# Mutating a minibinder against ribosomal silencing factor RsfS

The target, RsfS from a Clostridiaceae bacterium: MDNENKNLSAFVNILEEKKAKDIRIIDISELTTIAHYFVIASGTSVTHIKSLADHLVDKLSENDIKPLRVEGYNSARWILLDYGDIVVHIFHEEDRDYYSLERLWQDGKFVESAKTSGNIDA

The starting 65-residue binder: QYKILDQKKYRRRIPSDDGDPEEFLYRLFLLEDENGNIYLYVIIMRLNDDGSYSLFEQFMIKIRQ

Predicted starting complex, target first:
């Protein structure tokens, strides 16, 4: 437990150094035996999300900690870094192009309202 | 109702004592409900001796409001 807390702090600190948004730690130990924590974070752009992943990998490798798998790096909409007991998920915080594409296909009669919909507040 | 926004799958081998490593297939789904809440749904399958996979564990967590 103490070692996991120290490892979790390292993950969070490294993500904070590159300004990750909305960092969350979710204890999944009661849901599965395969891992203990999900660490969730968001970035604001493809470049930012890649830099979060790069920085995490670089800083953890200084202590010989390497991921078992990295998935989704090239597109950088959702990067998954599997460190065994800790699995990191870095998401794009919002993707307007995704919503615009979905709107185009909904009713077969397209109105490009994404600029004016402004839907959004929360 | 959930809309699937994205999904991933990958395999993970877990060492066992003196036996062959166990292999698991992870399938992860990013889901959105009608209110815009975002969930991560995880299905973990175990590789059987005959090469098939059987459900090992599954769970869903809310990750964004």
């Amino acid at each position: 437990m103490d070692n996991e807390n120290k490892n979790l702090s390292a993950f969070v600190n490294i993500l904070e150094e590159k300004k990750a948004k909305d960092i969350r730690i979710i204890d999944i130990s009661e849901l599965t035996t395969i891992a203990h924590y999900f660490v969730i974070a968001s970035g604001t752009s493809v470049t930012h999300i890649k830099s979060l992943a790069d920085h995490l990998v670089d800083k953890l490798s200084e202590n010989d900690i390497k991921p078992l798998r990295v998935e989704g790096y090239n597109s950088a909409r959702w990067i998954l870094l599997d460190y065994g007991d800790i699995v990191v998920h870095i998401f794009h915080e919002e993707d307007r192009d995704y919503y615009s594409l979905e709107r185009l296909w909904q009713d077969g009669k397209f109105v490009e309202s994404a600029k004016t919909s402004g839907n959004i507040d929360a | 109702q959930y809309k699937i926004l994205d999904q991933k799958k990958y395999r993970r081998r877990i060492p066992s004592d003196d036996g062959d490593p166990e292999e698991f297939l992870y399938r992860l789904f990013l889901l959105e409900d009608e209110n815009g809440n975002i969930y991560l749904y995880v299905i973990i399958m175990r590789l059987n001796d005959d090469g098939s996979y059987s459900l090992f564990e599954q769970f869903m967590i809310k990750i964004r409001q």

The target site combined a β-sheet face, including Phe38, Trp78, Leu80, Asp82 and Phe91, with a loop running through Leu31, Thr32, Thr33 and Ile34. The binder met it with four strands. Each step mutated the current lead, initially the starting design. All structures and binding effects described here were predicted, not measured.

## Step 1: Lys9Glu/Tyr26Val/Phe29Met/Phe59His

Binder Phe59 lay against target Leu31, Thr32 and Phe38, and Tyr26 against target Ile34. Lys9 and Phe29 grazed target Glu71 and Trp78, respectively.

Predicted binding dropped sharply, and no reliable pose emerged. Polar histidine may have suited the greasy patch poorly, though the mutations' effects could not be separated.

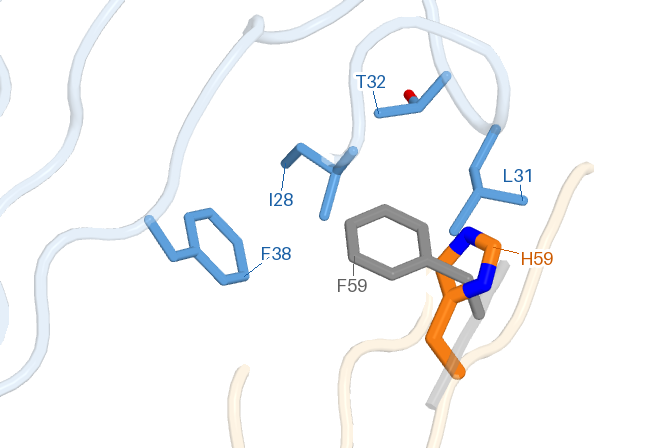
Phe59His near target Leu31, Thr32 and Phe38, with the old side chain gray, the new one orange and target residues blue. These views use one predicted model apiece and draw its polar contacts as dashes; the text goes by what most predictions agree on, which may be fewer bonds.

## Step 2: Leu5Phe/Arg12Ile/Glu57Gln/Arg64Asn

Binder Arg12 formed a salt bridge with target Asp82 and hydrogen-bonded to the Ile34 and Gly84 backbones. Glu57 hydrogen-bonded to target Thr32 and Thr33, Arg64 bonded to the target Glu93 backbone, and Leu5 brushed target Tyr98.

This variant was a far weaker predicted binder than the current lead, with no dependable placement. Isoleucine cannot reproduce arginine's polar bonds, a likely contributor.

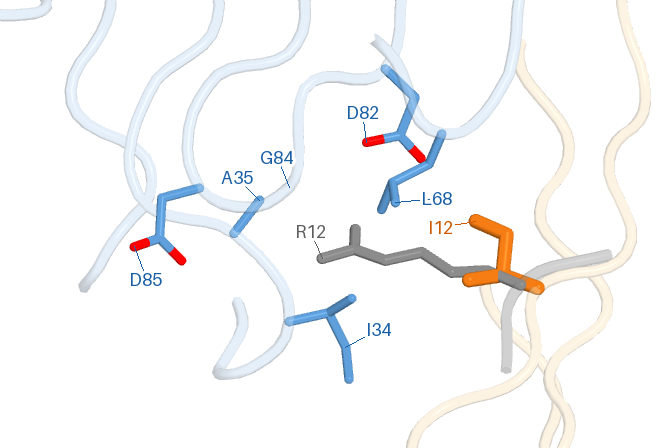
Arg12Ile overlaid near target Ile34, Asp82 and Gly84.

## Step 3: Lys8Trp/Tyr10Asp/Phe59Leu/Ile63Lys

Binder Lys8 contacted target Trp78 and Leu80, while Tyr10 covered target Arg69, Glu71 and Leu80 and hydrogen-bonded to Asp82. Phe59 sat on target Phe38, and Ile63 on target Phe91.

The modelled interface was plausibly much less stable, and its geometry was uncertain. Aspartate at position 10 may have been repelled by target Glu71 and Asp82.

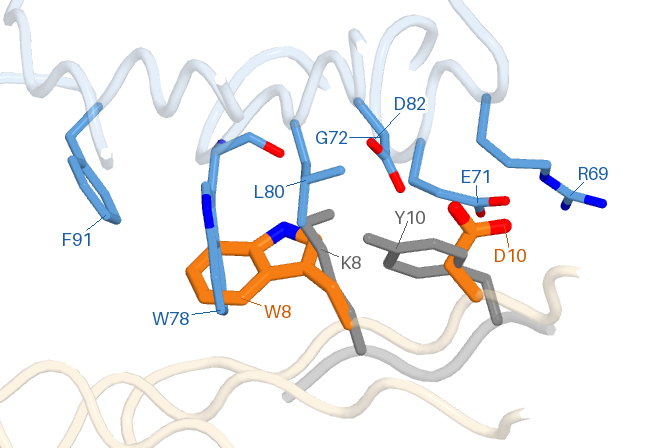
Tyr10Asp and Lys8Trp overlaid near target Glu71, Trp78, Leu80 and Asp82.

## Step 4: Gln7Asn/Leu28Val/Leu40Glu/Ile63Ser

Binder Leu40 nestled among target Phe38, Trp78 and His89. Leu28 touched target Trp78 and Leu80, Ile63 met target Phe91, and Gln7 skimmed target Trp78.

In the model, these mutations left the binder much worse at binding, without a credible pose. Burying a charge among aromatic rings was probably costly, as was trimming nearby hydrophobic side chains.

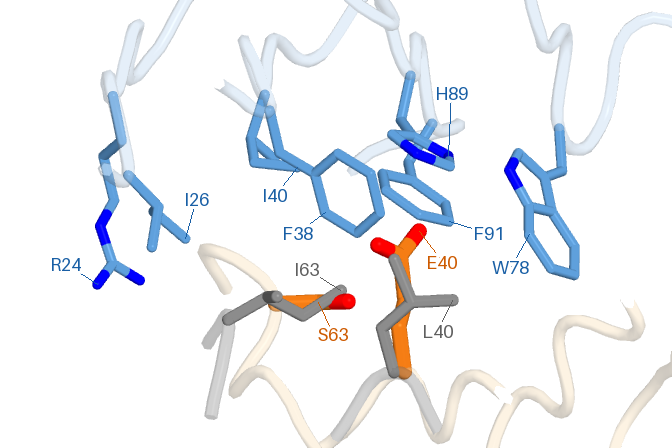
Leu40Glu and Ile63Ser overlaid near target Phe38, Trp78, His89 and Phe91.

## Step 5: Asp6Asn/Leu30Tyr/Glu57Phe/Ile61Met

Binder Asp6 and Leu30 both touched target Trp78, with Leu30 also reaching Phe91. Ile61 rested on target Ile26 and Phe38, and Glu57 bonded to the target's loop threonines.

According to the prediction, this variant bound far worse than the current lead and could not be placed reliably. Phenylalanine's inability to take over glutamate's hydrogen bonds offered one explanation.

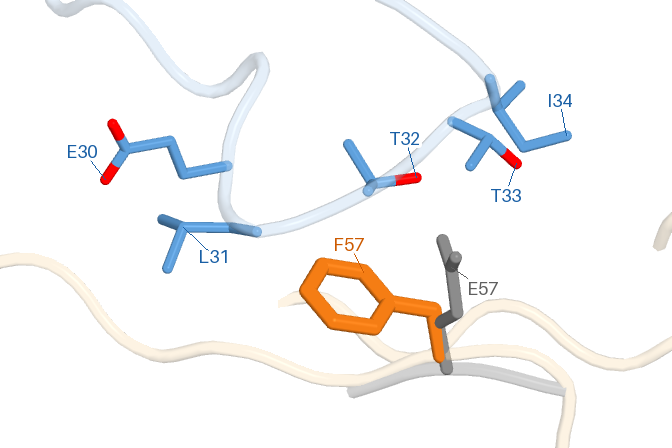
Glu57Phe overlaid near target Leu31, Thr32 and Thr33.

## Step 6: Asp6Lys/Ile14Leu/Phe24Leu

Binder Asp6 leaned on target Trp78, while Ile14 and Phe24 flanked target Ile34.

Computed binding dropped. In a shifted pose, Lys6 touched target Arg77 and Trp78 and formed salt bridges with Asp95 and Asp97. Leu24 kept its contact with target Ile34, but Leu14 hardly reached it. The contacts did not clearly explain the loss, and new salt bridges were evidently no guarantee of a gain.

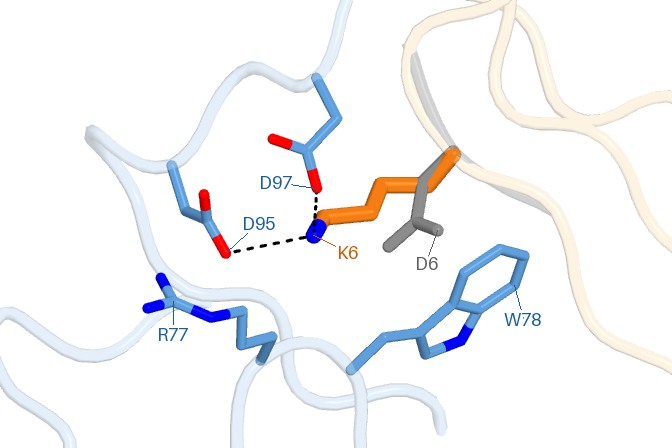
Asp6Lys overlaid near target Arg77, Trp78, Asp95 and Asp97.

## Step 7: Lys3Glu/Ile4Val/Lys8Ile/Leu55Phe

Binder Lys8 lay on target Trp78 and Leu80 and hydrogen-bonded to the Trp78 backbone. Lys3, Ile4 and Leu55 made no lasting target contact.

This variant was a stronger predicted binder and became the current lead. The pose shifted, and Ile8 packed against target Glu71, Trp78 and Leu80 without the hydrogen bond. A branched, strand-favoring hydrophobe plausibly suited that surface. The other new residues stayed off the target but may have helped indirectly.

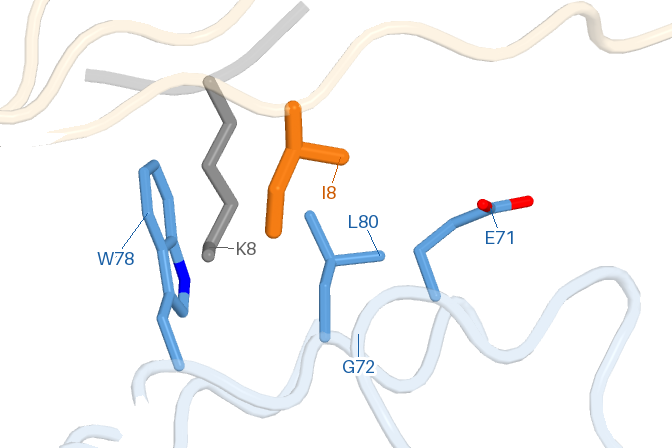
Lys8Ile beside target Glu71, Trp78 and Leu80.

## Step 8: Tyr10Asn/Val42Tyr/Glu57His/Gln65Lys

Binder Tyr10 spanned target Arg69, Glu71, Leu80 and Asp82. Val42 touched target Phe38, Glu57 bonded to target Thr32 and Thr33, and Gln65 had no steady partner.

The predicted interface was plausibly far less stable. Asn10 still bonded to target Asp82 but packed only on Leu80, and His57 traded the threonines for the target Leu31 backbone. Tyr42 gained a hydrogen bond to target His89, yet its bulk may have forced the accompanying shift, in which binder Arg12 lost packing.

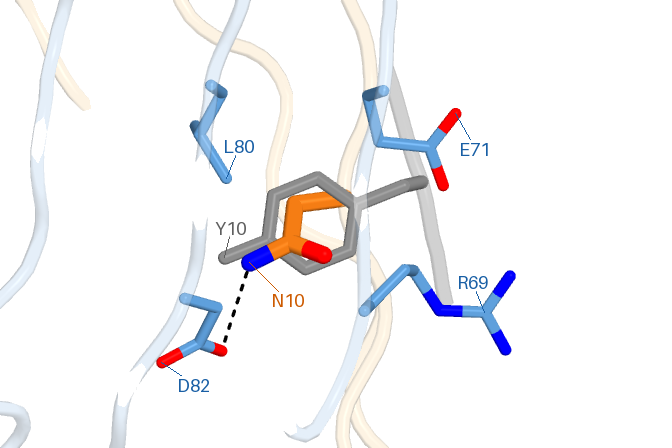
Tyr10Asn overlaid near target Arg69, Glu71, Leu80 and Asp82.

## Step 9: Ile14Met/Tyr41Lys/Lys62Val

In the current lead, binder Ile14, Tyr41 and Lys62 had no persistent target contact.

In the model, these mutations left binding about the same, and they were not kept. Val62 just reached target Arg24 and Ile26, while binder Arg64 lost its hydrogen bond as the pose moved. These peripheral positions seemed tolerant.

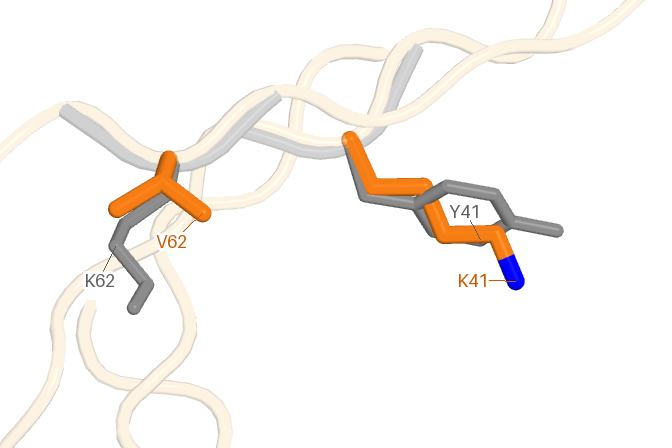
Lys62Val and Tyr41Lys in an overlay, with no target residue near enough to draw.

## Step 10: Gln7Leu/Leu28Ala/Glu32Thr/Arg64Ile

Binder Leu28 packed against target Trp78 and Leu80, and Gln7 grazed Trp78. Binder Glu32 formed a salt bridge with target Arg103, and Arg64 bonded to the target Glu93 backbone.

The prediction had this variant binding far worse than the current lead. In a new pose, Leu7 reached target Arg69, Leu80 and Asp82, and Ile64 met target Phe91. However, Ala28 lost target Leu80, and both polar links disappeared, which probably outweighed the gains.

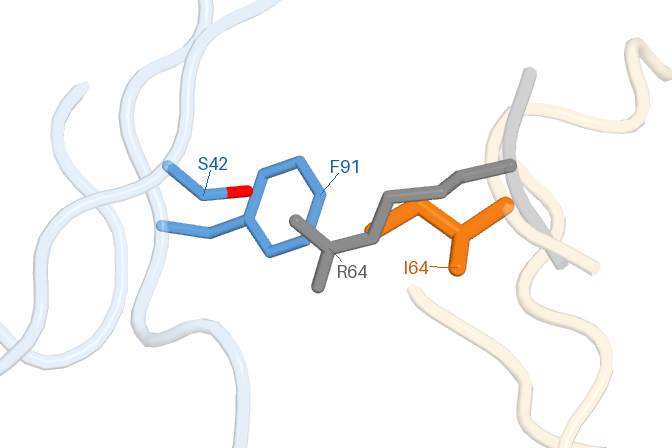
Arg64Ile overlaid near target Ser42 and Phe91.

## Step 11: Lys9Gln/Leu40Arg/Phe56Gly/Gln65Leu

Binder Leu40 sat among target Phe38, Trp78 and His89, and Phe56 touched target Ile34. Lys9 brushed target Glu71, while Gln65 had no regular contact.

Predicted binding fell steeply, leaving no trustworthy pose. Like glutamate earlier, arginine at position 40 likely put a charge where a hydrophobe fitted. Glycine may also have loosened the binder's fourth strand.

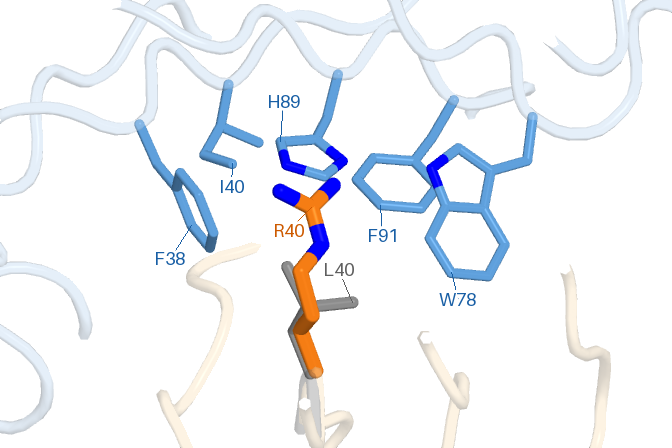
Leu40Arg overlaid near target Phe38, Trp78 and His89.

## Step 12: Gln7Arg/Tyr26Leu/Phe56Tyr

Binder Tyr26 and Phe56 both packed against target Ile34, and Gln7 skimmed target Trp78.

This variant was a stronger predicted binder and took over as the current lead. Arg7 and Leu26 only grazed those partners, but Tyr56 hydrogen-bonded to target Thr33. As the pose adjusted, binder Glu57 engaged target Thr33 more fully and Phe59 reached target Ile28. A closer fit to the loop probably helped, though no mutation was tested alone.

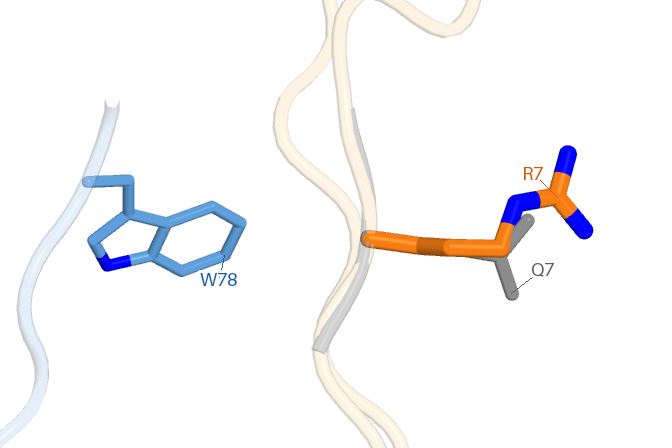
Gln7Arg beside target Trp78.

## Step 13: Asp6Trp/Arg13Trp/Glu57Leu/Phe59Ala

Binder Glu57 bonded to target Thr32 and Thr33, and Phe59 covered target Ile28, Leu31, Thr32 and Phe38. Asp6 touched target Trp78, whereas Arg13 had no stable contact.

The modelled interface was plausibly much less stable, with no convincing pose. Losing both the carboxylate and the ring likely undid the hold on the target loop.

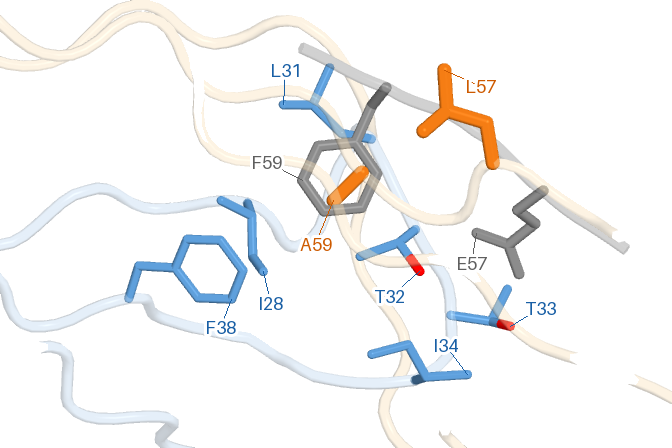
Glu57Leu and Phe59Ala overlaid near target Leu31, Thr32, Thr33 and Phe38.

## Step 14: Ile8Gln/Leu30Phe/Val42Ala/Arg64Trp

Binder Ile8 lay on target Glu71, Trp78 and Leu80, and Leu30 on target Trp78 and Phe91. Val42 met target Phe38, and Arg64 brushed target Arg24.

In the model, the binder emerged much worse at binding. The pose shifted, Phe30 kept leucine's partners, and Trp64 found target Asp22 and Arg96. Gln8 restored the bond to the target Trp78 backbone but lost Leu80, while Ala42 lost target Phe38. Central hydrophobic packing apparently mattered more than the additions.

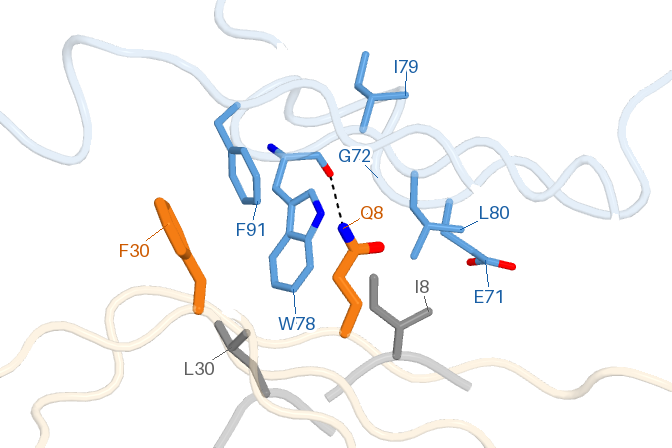
Ile8Gln and Leu30Phe beside target Glu71, Trp78, Leu80 and Phe91.

## Step 15: Asp6Asn/Arg11Leu/Val42Glu/Phe59Asn

Binder Val42 and Phe59 shared target Phe38, with Phe59 also covering Ile28, Leu31 and Thr32. Asp6 touched target Trp78, and Arg11 grazed target Arg69.

According to the prediction, this variant bound far worse than the current lead. Asn6 and Leu11 kept the old contacts in a shifted pose, but Asn59 retained only target Leu31, and Glu42 scarcely met target Thr32 and Phe38. Polar side chains probably covered this hydrophobic patch poorly.

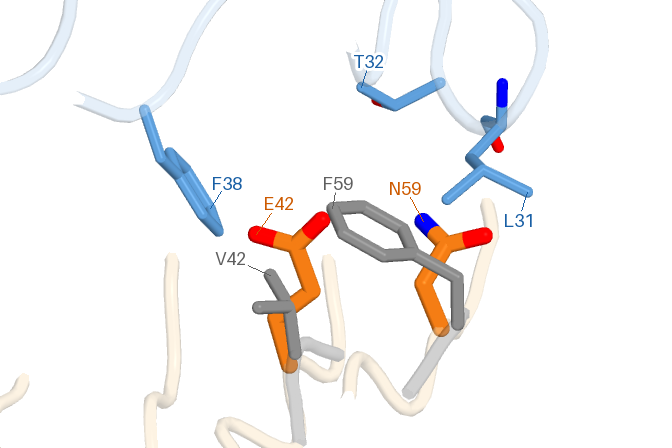
Phe59Asn and Val42Glu overlaid near target Leu31, Thr32 and Phe38.

## Step 16: Tyr10Phe/Arg12Ile/Ile44Val/Glu57Arg

Binder Tyr10 and Arg12 both bonded to target Asp82. Ile44 touched target Ile34, and Glu57 held target Thr32 and Thr33.

Computed binding dropped heavily, and no pose was well defined. Removing both partners of target Asp82 while reversing the charge at binder position 57 probably dismantled the main polar anchors.

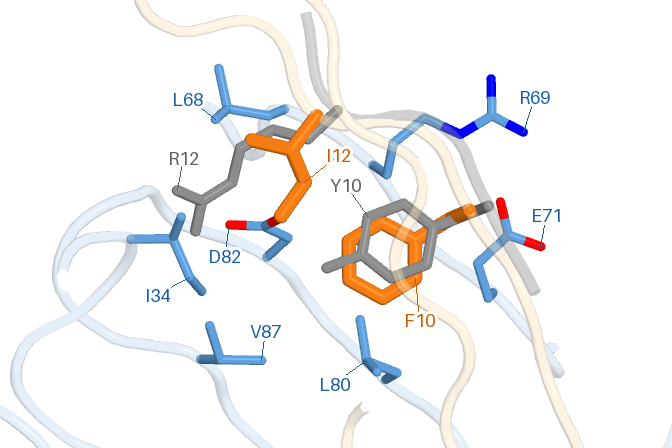
Tyr10Phe and Arg12Ile overlaid near target Ile34, Leu80 and Asp82.

## What the target wants from a binder

The best design came from step 12 and carried Lys3Glu/Ile4Val/Gln7Arg/Lys8Ile/Tyr26Leu/Leu55Phe/Phe56Tyr. It was predicted to bind far better than the start, through a confidently modelled interface.

Its sequence: QYEVLDRIKYRRRIPSDDGDPEEFLLRLFLLEDENGNIYLYVIIMRLNDDGSYSFYEQFMIKIRQ

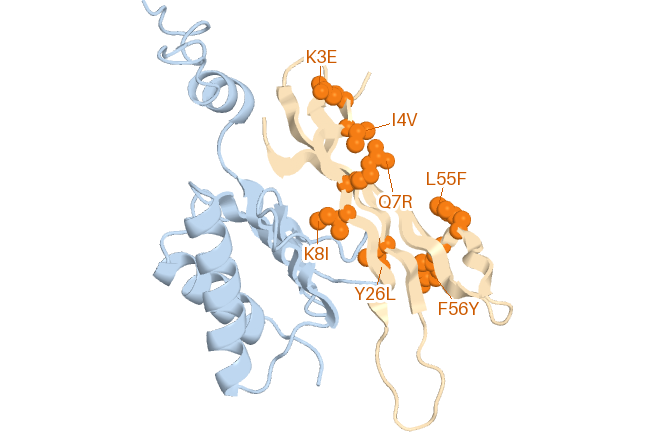
The final complex, with the target pale blue, the binder pale orange and side chains changed from the start as orange spheres.

Because mutations always came in groups, preferences at single positions remained inferences. The predictions favored a hydrophobic center, with binder Ile8, Leu28, Leu30 and Leu40 around target Trp78, and Val42, Phe59 and Ile61 over target Phe38. Binder Ile44 and Ile63 extended that cover to target Ile34 and Phe91.

At the edges, they favored specific polar partners: binder Tyr10 and Arg12 for target Asp82, Glu57 for target Thr32 and Thr33, and Tyr56 for target Thr33.

They disfavored charge at binder positions 40 and 42, smaller side chains at 28, a much larger or smaller one at 42, and every replacement tried at 10, 12, 57 and 59. New contacts at the rim did not make up for a weakened center.